# Reshaping a nanobody against a bacterial response regulator

The target is a bacterial response regulatory domain-containing protein.

Target sequence: MTTALIVEDSLTDRNLLTSYLQKAGMTVKTAQSCEEALNIIQQMSLDVVFLDVVLPGQSGFEFCRDLKTNEDTRAIPIIICSTKDTEADKLWGSMLGADAYLTKPVDQQLLTQTVEQLIP

Starting nanobody, numbered sequentially along the chain: EVQLVESGGGLVQPGRSLTLSCAASGFISGIVIMGWYRQAPGKQRELVAAILGERPKYADSVKGRFTISRDNAKNSIYLQMNSLRPEDTALYYCAIIEWVERGPRDAELYLYWGQGTQVTVSS

Folding the sequences together gives this model.
């Protein structure tokens, strides 16, 4: 069973992603901040993290960098999900170590394709 | 006010090399990506190479031929362009991309562009 973590403080966006991932057969955990997300990551095995950029407290970009520089977490695939859609935003995510970037509103077919490419 | 000054462009024959330089001045408050973009006539501006700290990234079309480097003490980046092809002809822009957080949920990405330096690869 594949387990995903959604890090997103918007209820609407969290519910949408949860619905898509559950329809794809995944177990879904949620967090509303990077601090909450870190607690979950430390307590269980995750196959993928969906990470919003604009969050209360620590930003998703900074969190992505932190996860990818820590040997305990760097192997976890990270998909950034954001309304920010410029080439510069995508370059930032990529250079901080994100494995993929999905623009909101998230397309269900593209999300499924992205997950299949990142999770064996 | 951030200012970017490019230099090193010119007319060269195919197969030759050029080095572009970009010096940044002004206040930058955070961690930045510095990079090179190019725009050929009638085409959209495209990323050529970027660097964050010591971590580079290259467009597929230039990988293995171009090398980006950064001198943090001088706030400068360089683009070594080897094995130049006519398809590399473009106006090359230095760019700085800065992510600034001013508080919870108050974060913005700022782009700063130079005026560009022309590279022409022609027989």
């Amino acid at each position: 069973m594949t387990t995903a973590l959604i890090v997103e403080d918007s209820l609407t966006d969290r519910n949408l992603l949860t619905s898509y991932l559950q329809k794809a057969g995944m177990t879904v955990k949620t967090a509303q901040s990077c601090e909450e997300a870190l607690n979950i990551i430390q307590q269980m095995s995750l196959d993928v993290v969906f990470l919003d950029v604009v969050l209360p407290g620590q930003s998703g970009f900074e969190f992505c960098r932190d996860l990818k520089t820590n040997e305990d977490t760097r192997a976890i695939p990270i998909i950034i999900c954001s309304t920010k859609d410029t080439e510069a935003d995508k370059l930032w995510g990529s250079m901080l170590g994100a494995d993929a970037y999905l623009t909101k509103p998230v397309d269900q077919q593209l999300l499924t394709q992205t997950v299949e490419q990142l999770i064996p | 006010e951030v200012q970017l000054v490019e230099s090193g462009g010119g007319l060269v024959q195919p197969g030759r090399s050029l080095t572009l330089s970009c010096a940044a001045s002004g206040f930058i408050s955070g961690i930045v990506i510095m990079g090179w973009y190019r725009q050929a006539p009638g085409k959209q501006r495209e990323l050529v190479a970027a660097i964050l700290g010591e971590r580079p990234k290259y467009a597929d079309s230039v990988k293995g031929r171009f090398t980006i480097s950064r001198d943090n003490a001088k706030n400068s980046i360089y683009l070594q362009m080897n094995s130049l092809r006519p398809e590399d002809t473009a106006l090359y822009y230095c760019a700085i991309i800065e992510w600034v957080e001013r508080g919870p949920r108050d974060a913005e990405l700022y782009l700063y562009w130079g005026q560009g330096t022309q590279v022409t690869v022609s027989s």

Every structure and every change in binding described here is a prediction, not a measurement.

## 1. I97G, E101D and R105T

How does a nanobody carrying I97G, E101D and R105T fare against the target, compared with the starting design? It is predicted to fare far worse.

All three substitutions fall in CDR3, the third binding loop. Originally, I97 rests against target A88, and E101 hydrogen-bonds to target S59 near the similarly charged E62. R105 forms a salt bridge with target D9 and lies against target V54. The variant cannot be placed reliably on the target, so its new contacts are unknown. Every replacement is shorter, which may remove too much contact at once.

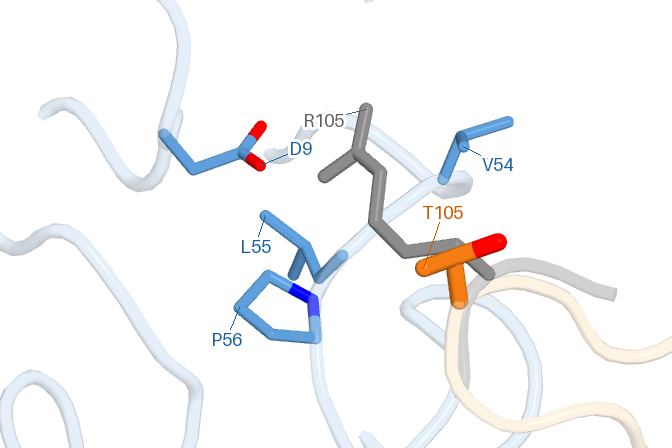
R105T beside target D9, V54, L55 and P56, with the old side chain in gray, the new one in orange and target residues in blue. Dashes in these pictures mark polar contacts in a single prediction; the text goes by what most predictions agree on, which may be fewer bonds.

## 2. I97V, E101R, P104N and R105S

How is binding affected by I97V, E101R, P104N and R105S? Negatively, according to the prediction.

The same CDR3 positions change, along with P104, which only grazes target G57. Serine cannot reproduce arginine's salt bridge, and removing a proline may loosen the loop. With no dependable model of the complex, these remain possible reasons only. The starting design is kept.

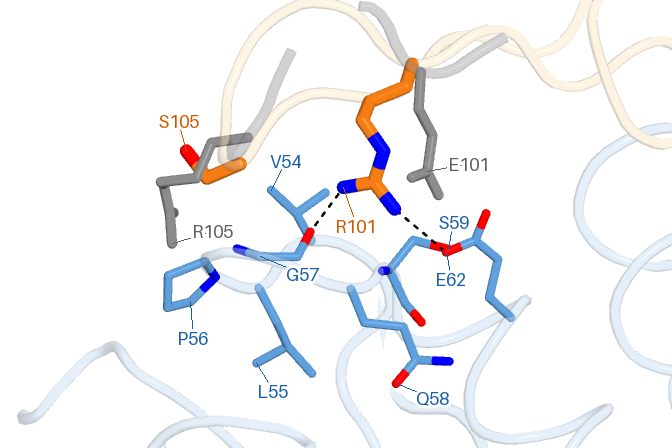
R105S and E101R near the target's V54 to S59 loop and E62.

## 3. I31D, R55L and L109F

What are I31D, R55L and L109F likely to do to binding? Likely nothing: the prediction is about level with the start, which remains the best design so far.

In CDR1, I31 only brushes target R65 and W92, whereas aspartate forms a salt bridge with that arginine. In CDR2, R55L gives up a hydrogen bond to the backbone of target M95. In CDR3, L109F keeps target D89 and W92 as neighbors and trades A88 for F61.

Elsewhere, binder I97 gains a backbone hydrogen bond to target W92, while binder A50, L52 and W99 lose some packing. The gains and losses may simply cancel.

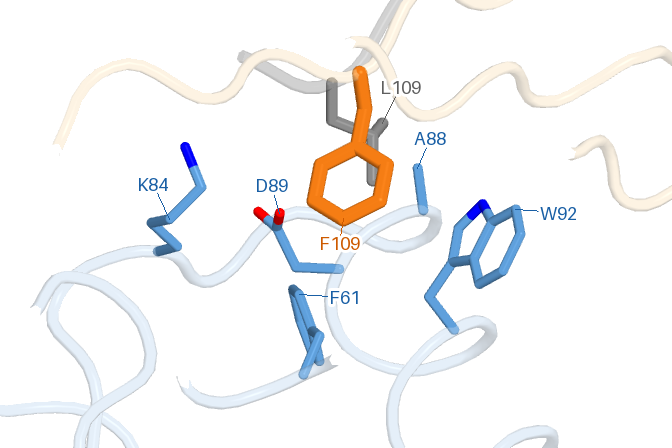
L109F among target F61, K84, A88, D89 and W92.

## 4. I33L, I97Y and E101Y

Should the variant with I33L, I97Y and E101Y be considered a downgrade from the best design so far? Yes, a predicted downgrade.

Binder I33, in CDR1, sits against a hydrophobic stretch of target helix formed by L91, W92 and M95. Leucine keeps that chemistry but branches differently, while the tyrosines add bulk at positions that faced target A88 and S59. A poorer fit is plausible, but the variant's placement is too uncertain to show one.

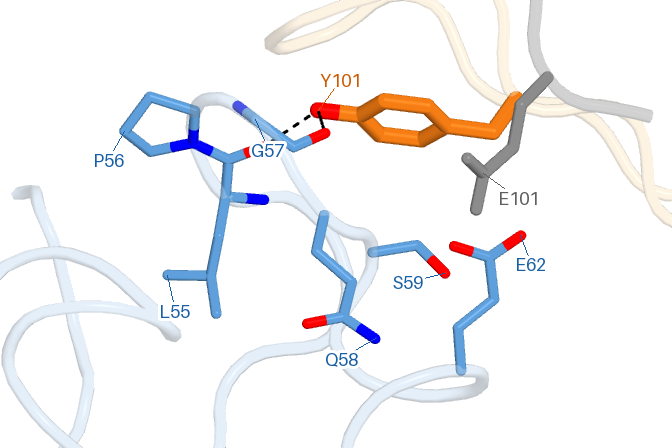
E101Y near the target's L55 to S59 loop and E62.

## 5. I51L, I97T and W99S

Do I51L, I97T and W99S improve or worsen binding? They are predicted to worsen it greatly.

Binder W99 spreads its large ring across target V53, F61, K84 and W92, a surface that serine is too small to cover. I97T adds polarity at the position beside target A88, while I51, in CDR2, has only a glancing contact with target M95. No reliable complex emerges. Losing hydrophobic surface at both CDR3 positions is a reasonable suspect.

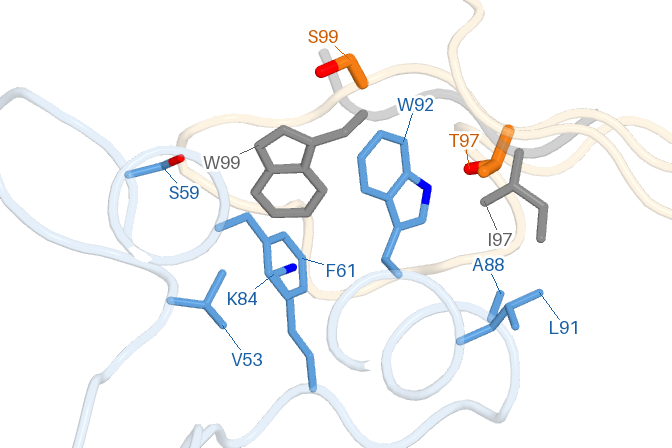
W99S and I97T, with the variant laid onto the earlier design's pose, near target F61, K84, A88 and W92.

## 6. R55L

How does R55L alone fare against the best design so far? It is predicted to fare about equally, and is not carried forward.

Leucine cannot donate arginine's hydrogen bond to the backbone of target M95, and hardly reaches that residue. Binder W99 also loses contact with target K84, and binder E101 loses its hydrogen bond to target S59. None of these interactions seems essential here. For the hydrogen bonds, water may be an adequate substitute partner.

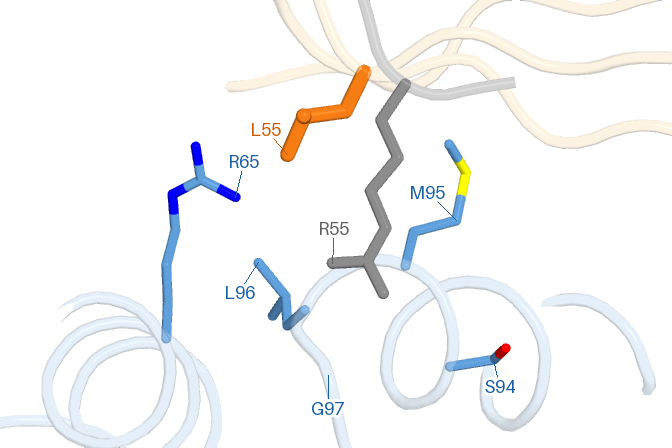
R55L near target R65, S94, M95, L96 and G97.

## 7. I33N, R55L, K57M and E101R

How is binding affected by I33N, R55L, K57M and E101R? Very negatively, in the computed comparison.

I33N puts a polar amide where isoleucine met target L91, W92 and M95. Binder K57, in CDR2, lies along target L91 and M95 and hydrogen-bonds to target S94, a bond methionine is poorly suited to keep. E101R reverses a charge near target E62, which looks attractive on paper.

The new contacts cannot be established. Since R55L alone is neutral, the loss probably involves the other substitutions, perhaps through added polarity against the hydrophobic helix.

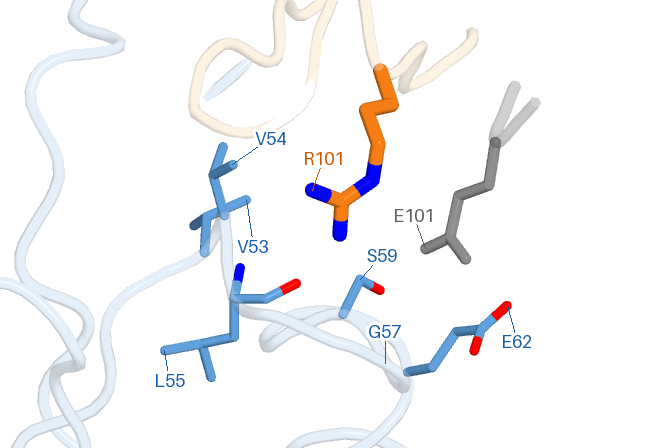
E101R, with the variant laid onto the earlier design's pose, near target V53, G57, S59 and E62.

## 8. A50N, I97V and L109R

What are A50N, I97V and L109R likely to do to binding? They are expected to diminish it sharply.

Binder A50, in CDR2, touches target M95, while I97 and L109 both meet target A88, with L109 also reaching target D89 and W92. Arginine might in principle pair with D89, but the variant has no convincing docked arrangement. Burying an amide and a charge against this largely nonpolar surface may cost too much.

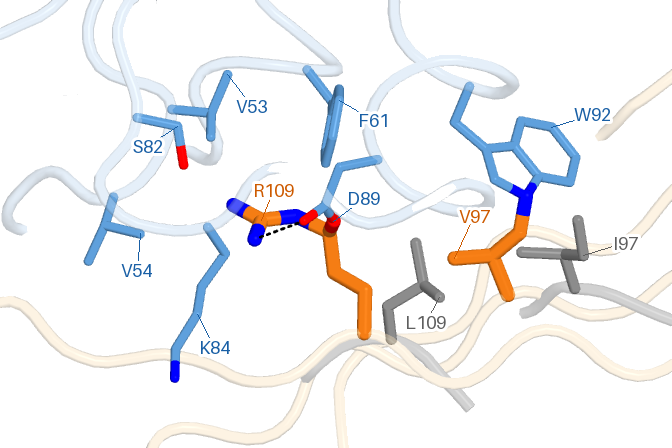
L109R and I97V near target F61, K84, D89 and W92.

## 9. R55V, W99R and E101Y

Is the variant with R55V, W99R and E101Y a downgrade? No, it is predicted to be essentially a lateral move, so the starting design stays.

R55V loses the hydrogen bond to target M95. Arginine at binder position 99 still lies against target F61 and W92, though no longer V53 or K84, which suggests that a long side chain can partly stand in for tryptophan. E101Y preserves the hydrogen bond to target S59 and removes the like charge near E62. Its tolerance here shifts suspicion in variant 4 toward I33L or I97Y.

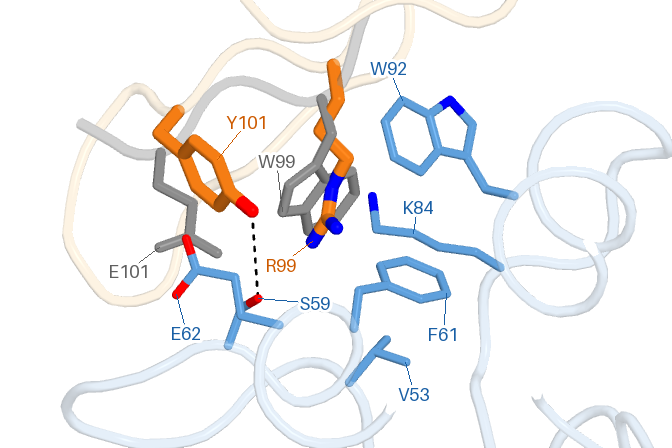
W99R and E101Y among target V53, S59, F61, E62, K84 and W92.

## 10. R105S

Does R105S improve or worsen binding? Neither: it looks neutral in the prediction and is set aside.

The salt bridge with target D9 and the contact with target V54 give way to a hydrogen bond with the backbone of target L55. As in variant 6, binder W99 and E101 lose their links to target K84 and S59, respectively. The salt bridge appears replaceable, so its loss alone is unlikely to explain variants 1 and 2.

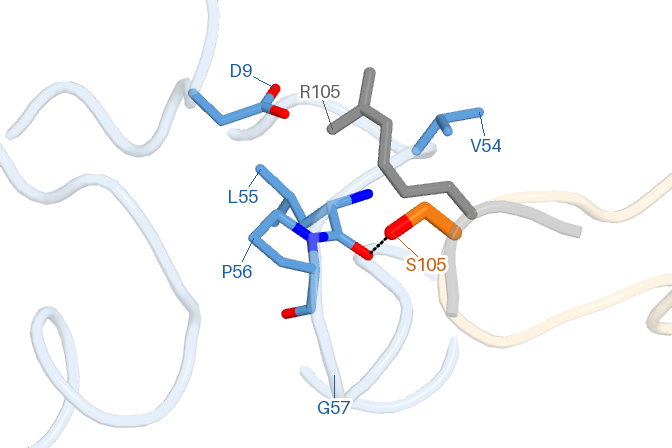
R105S beside target D9, V54, L55, P56 and G57.

## 11. I51D, R55H, I97H and W99I

How does the variant with I51D, R55H, I97H and W99I fare against the best design so far? It is predicted to fare far worse.

Both CDR2 substitutions affect residues near target M95, and I51D introduces a charge at a position that usually points into the nanobody's core. In CDR3, polar histidine replaces the isoleucine against target A88, and W99I offers less surface to target F61 and W92. The modelled complex is too uncertain to separate these effects, although every variant so far that alters binder I97 has lost ground.

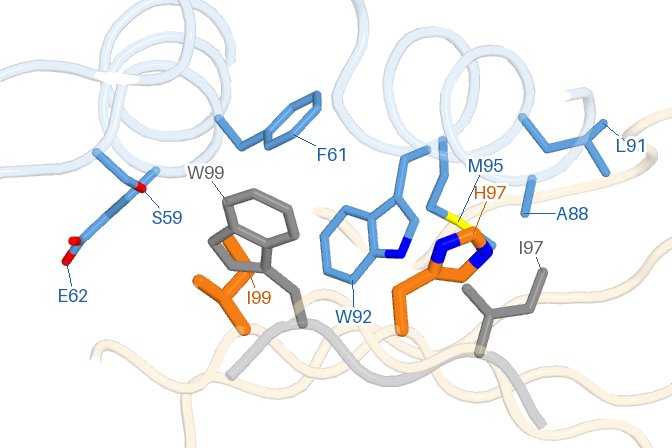
W99I and I97H near target F61, A88, L91, W92 and M95.

## 12. P56T

How is binding affected by P56T in the nanobody's CDR2? Positively, by prediction, making this the best design so far.

Both proline and threonine only skim target M95. Next door, binder R55 gains packing against that methionine while binder K57 loses it. These contacts do not really explain the improvement. Releasing proline's backbone constraint may let the loop settle more comfortably. P56T is carried forward.

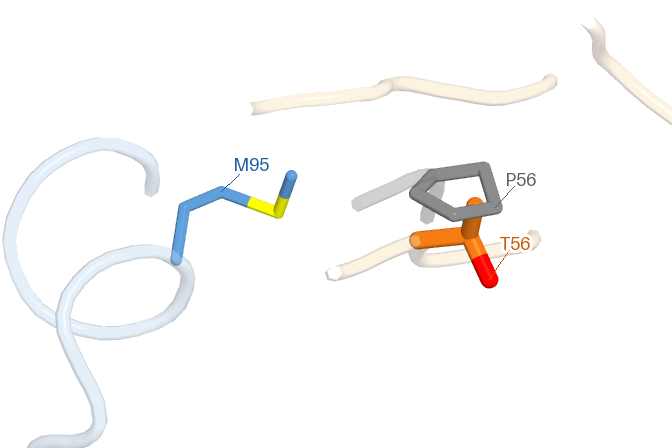
P56T beside target M95.

## 13. R105Y, L109A and L111I

What are R105Y, L109A and L111I likely to do to binding? They are expected to enhance it, and all three join P56T in the best design so far.

Tyrosine at binder position 105 replaces the salt bridge to target D9 with a hydrogen bond, and lies against target D9, V54, L55 and P56. A flat ring plausibly covers this loop surface better than arginine does.

L109A withdraws from target D89 and W92 but keeps A88, which binder position 111 touches both before and after. Binder L52 now reaches target W92, and binder I97 takes over from framework residue L47 against target L91. This comparison alone cannot divide the credit.

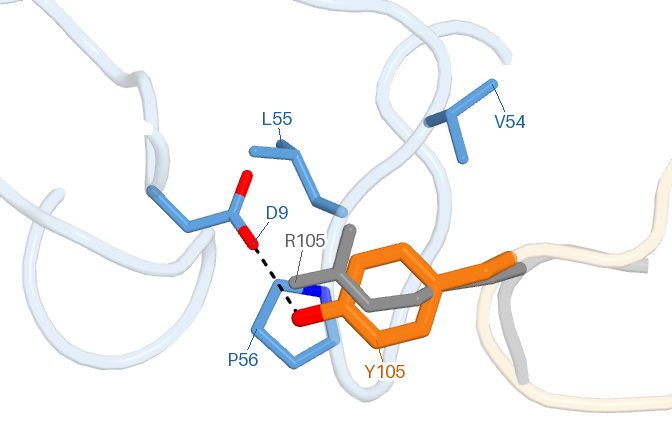
R105Y beside target D9, V54, L55 and P56.

## 14. A109L

Should A109L, which restores the original leucine, be considered a downgrade? Yes, it is a predicted downgrade, so alanine stays.

Leucine regains target D89 and W92, and binder L47 returns to target L91. In exchange, binder L52 loses target W92 and binder I97 loses target L91. In this setting, the smaller side chain may let other residues sit closer. Because the substitution is tested alone, it also suggests that L109A contributes to the gain in variant 13.

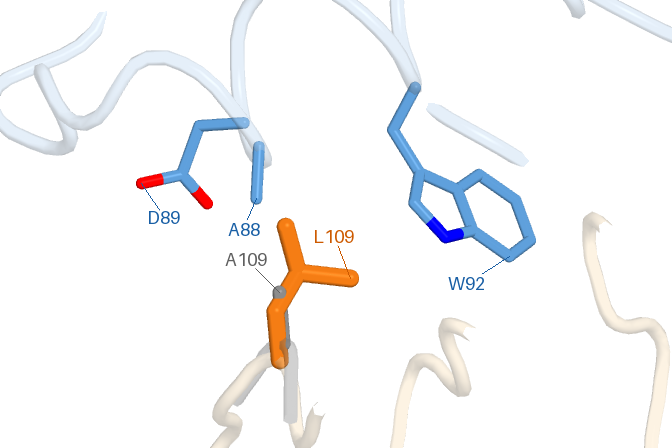
A109L beside target A88, D89 and W92.

## 15. W99L, A107P, A109L and I111L

Do W99L, A107P, A109L and I111L improve or worsen binding? They are predicted to improve it, and all four are kept.

A107P preserves a backbone hydrogen bond to target K84 and adds packing against target V53, S59, F61 and K84. W99L retains target F61 and W92 but gives up S59, which tryptophan touches in the preceding best design. Binder L109 again reaches target D89 and W92, while L111 only grazes target A88.

Elsewhere, binder D106 gains a salt bridge with target K84, and binder I31 and L47 settle against target W92 and L91, respectively. Binder Y105 loses its hydrogen bond to target D9, and binder L52 and I97 shed some packing.

Proline may stiffen CDR3 and fill space freed by the smaller residue at 99, but no substitution is isolated. A109L, unfavorable alone, is either outweighed or better suited to its new neighbors.

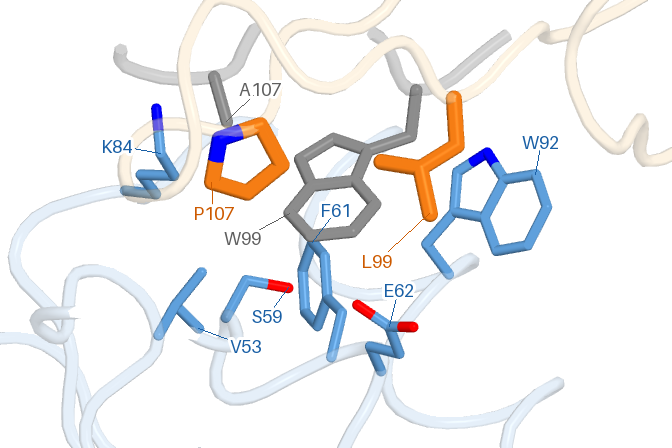
W99L and A107P among target V53, S59, F61, E62, K84 and W92.

## What this target wants from a binder

Variant 15 is the best design overall, differing from the start by P56T, W99L, R105Y and A107P. It is predicted to bind far better than the start, with moderate confidence in the modelled interface.

Final sequence: EVQLVESGGGLVQPGRSLTLSCAASGFISGIVIMGWYRQAPGKQRELVAAILGERTKYADSVKGRFTISRDNAKNSIYLQMNSLRPEDTALYYCAIIELVERGPYDPELYLYWGQGTQVTVSS

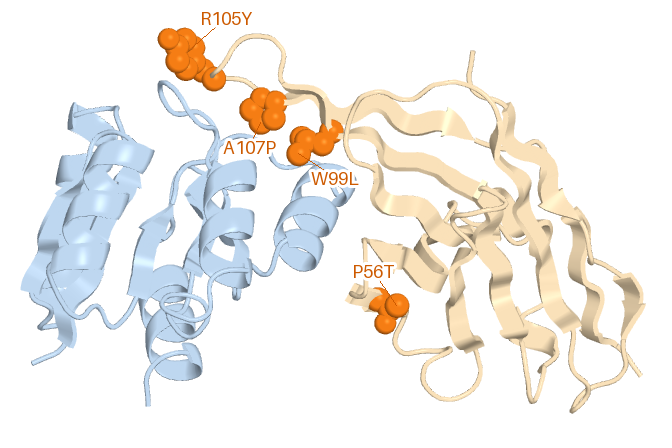
The final complex, with the target in pale blue, the binder in pale orange and side chains that differ from the start as orange spheres.

The predictions favor hydrophobic cover for the target helix bearing A88, L91, W92 and M95. Binder I31, I33, L47, A50, L52, I97 and L109 supply it, although the preferred size at 109 may depend on its neighbors. At the edge of this patch, threonine is favored over proline at binder position 56.

The best CDR3 combines leucine at 99 and proline at 107 against target F61, tyrosine at 105 over target L55 and P56, and aspartate at 106 opposite target K84. The polar contacts of the original binder arginines at 55 and 105 appear replaceable.

The predictions disfavor combinations that replace binder I97, put polar or charged side chains at 33, 50 or 109, or shrink 99 to serine. None of these was tested alone, but together they argue for keeping the nonpolar center of the interface intact and building close packing around it.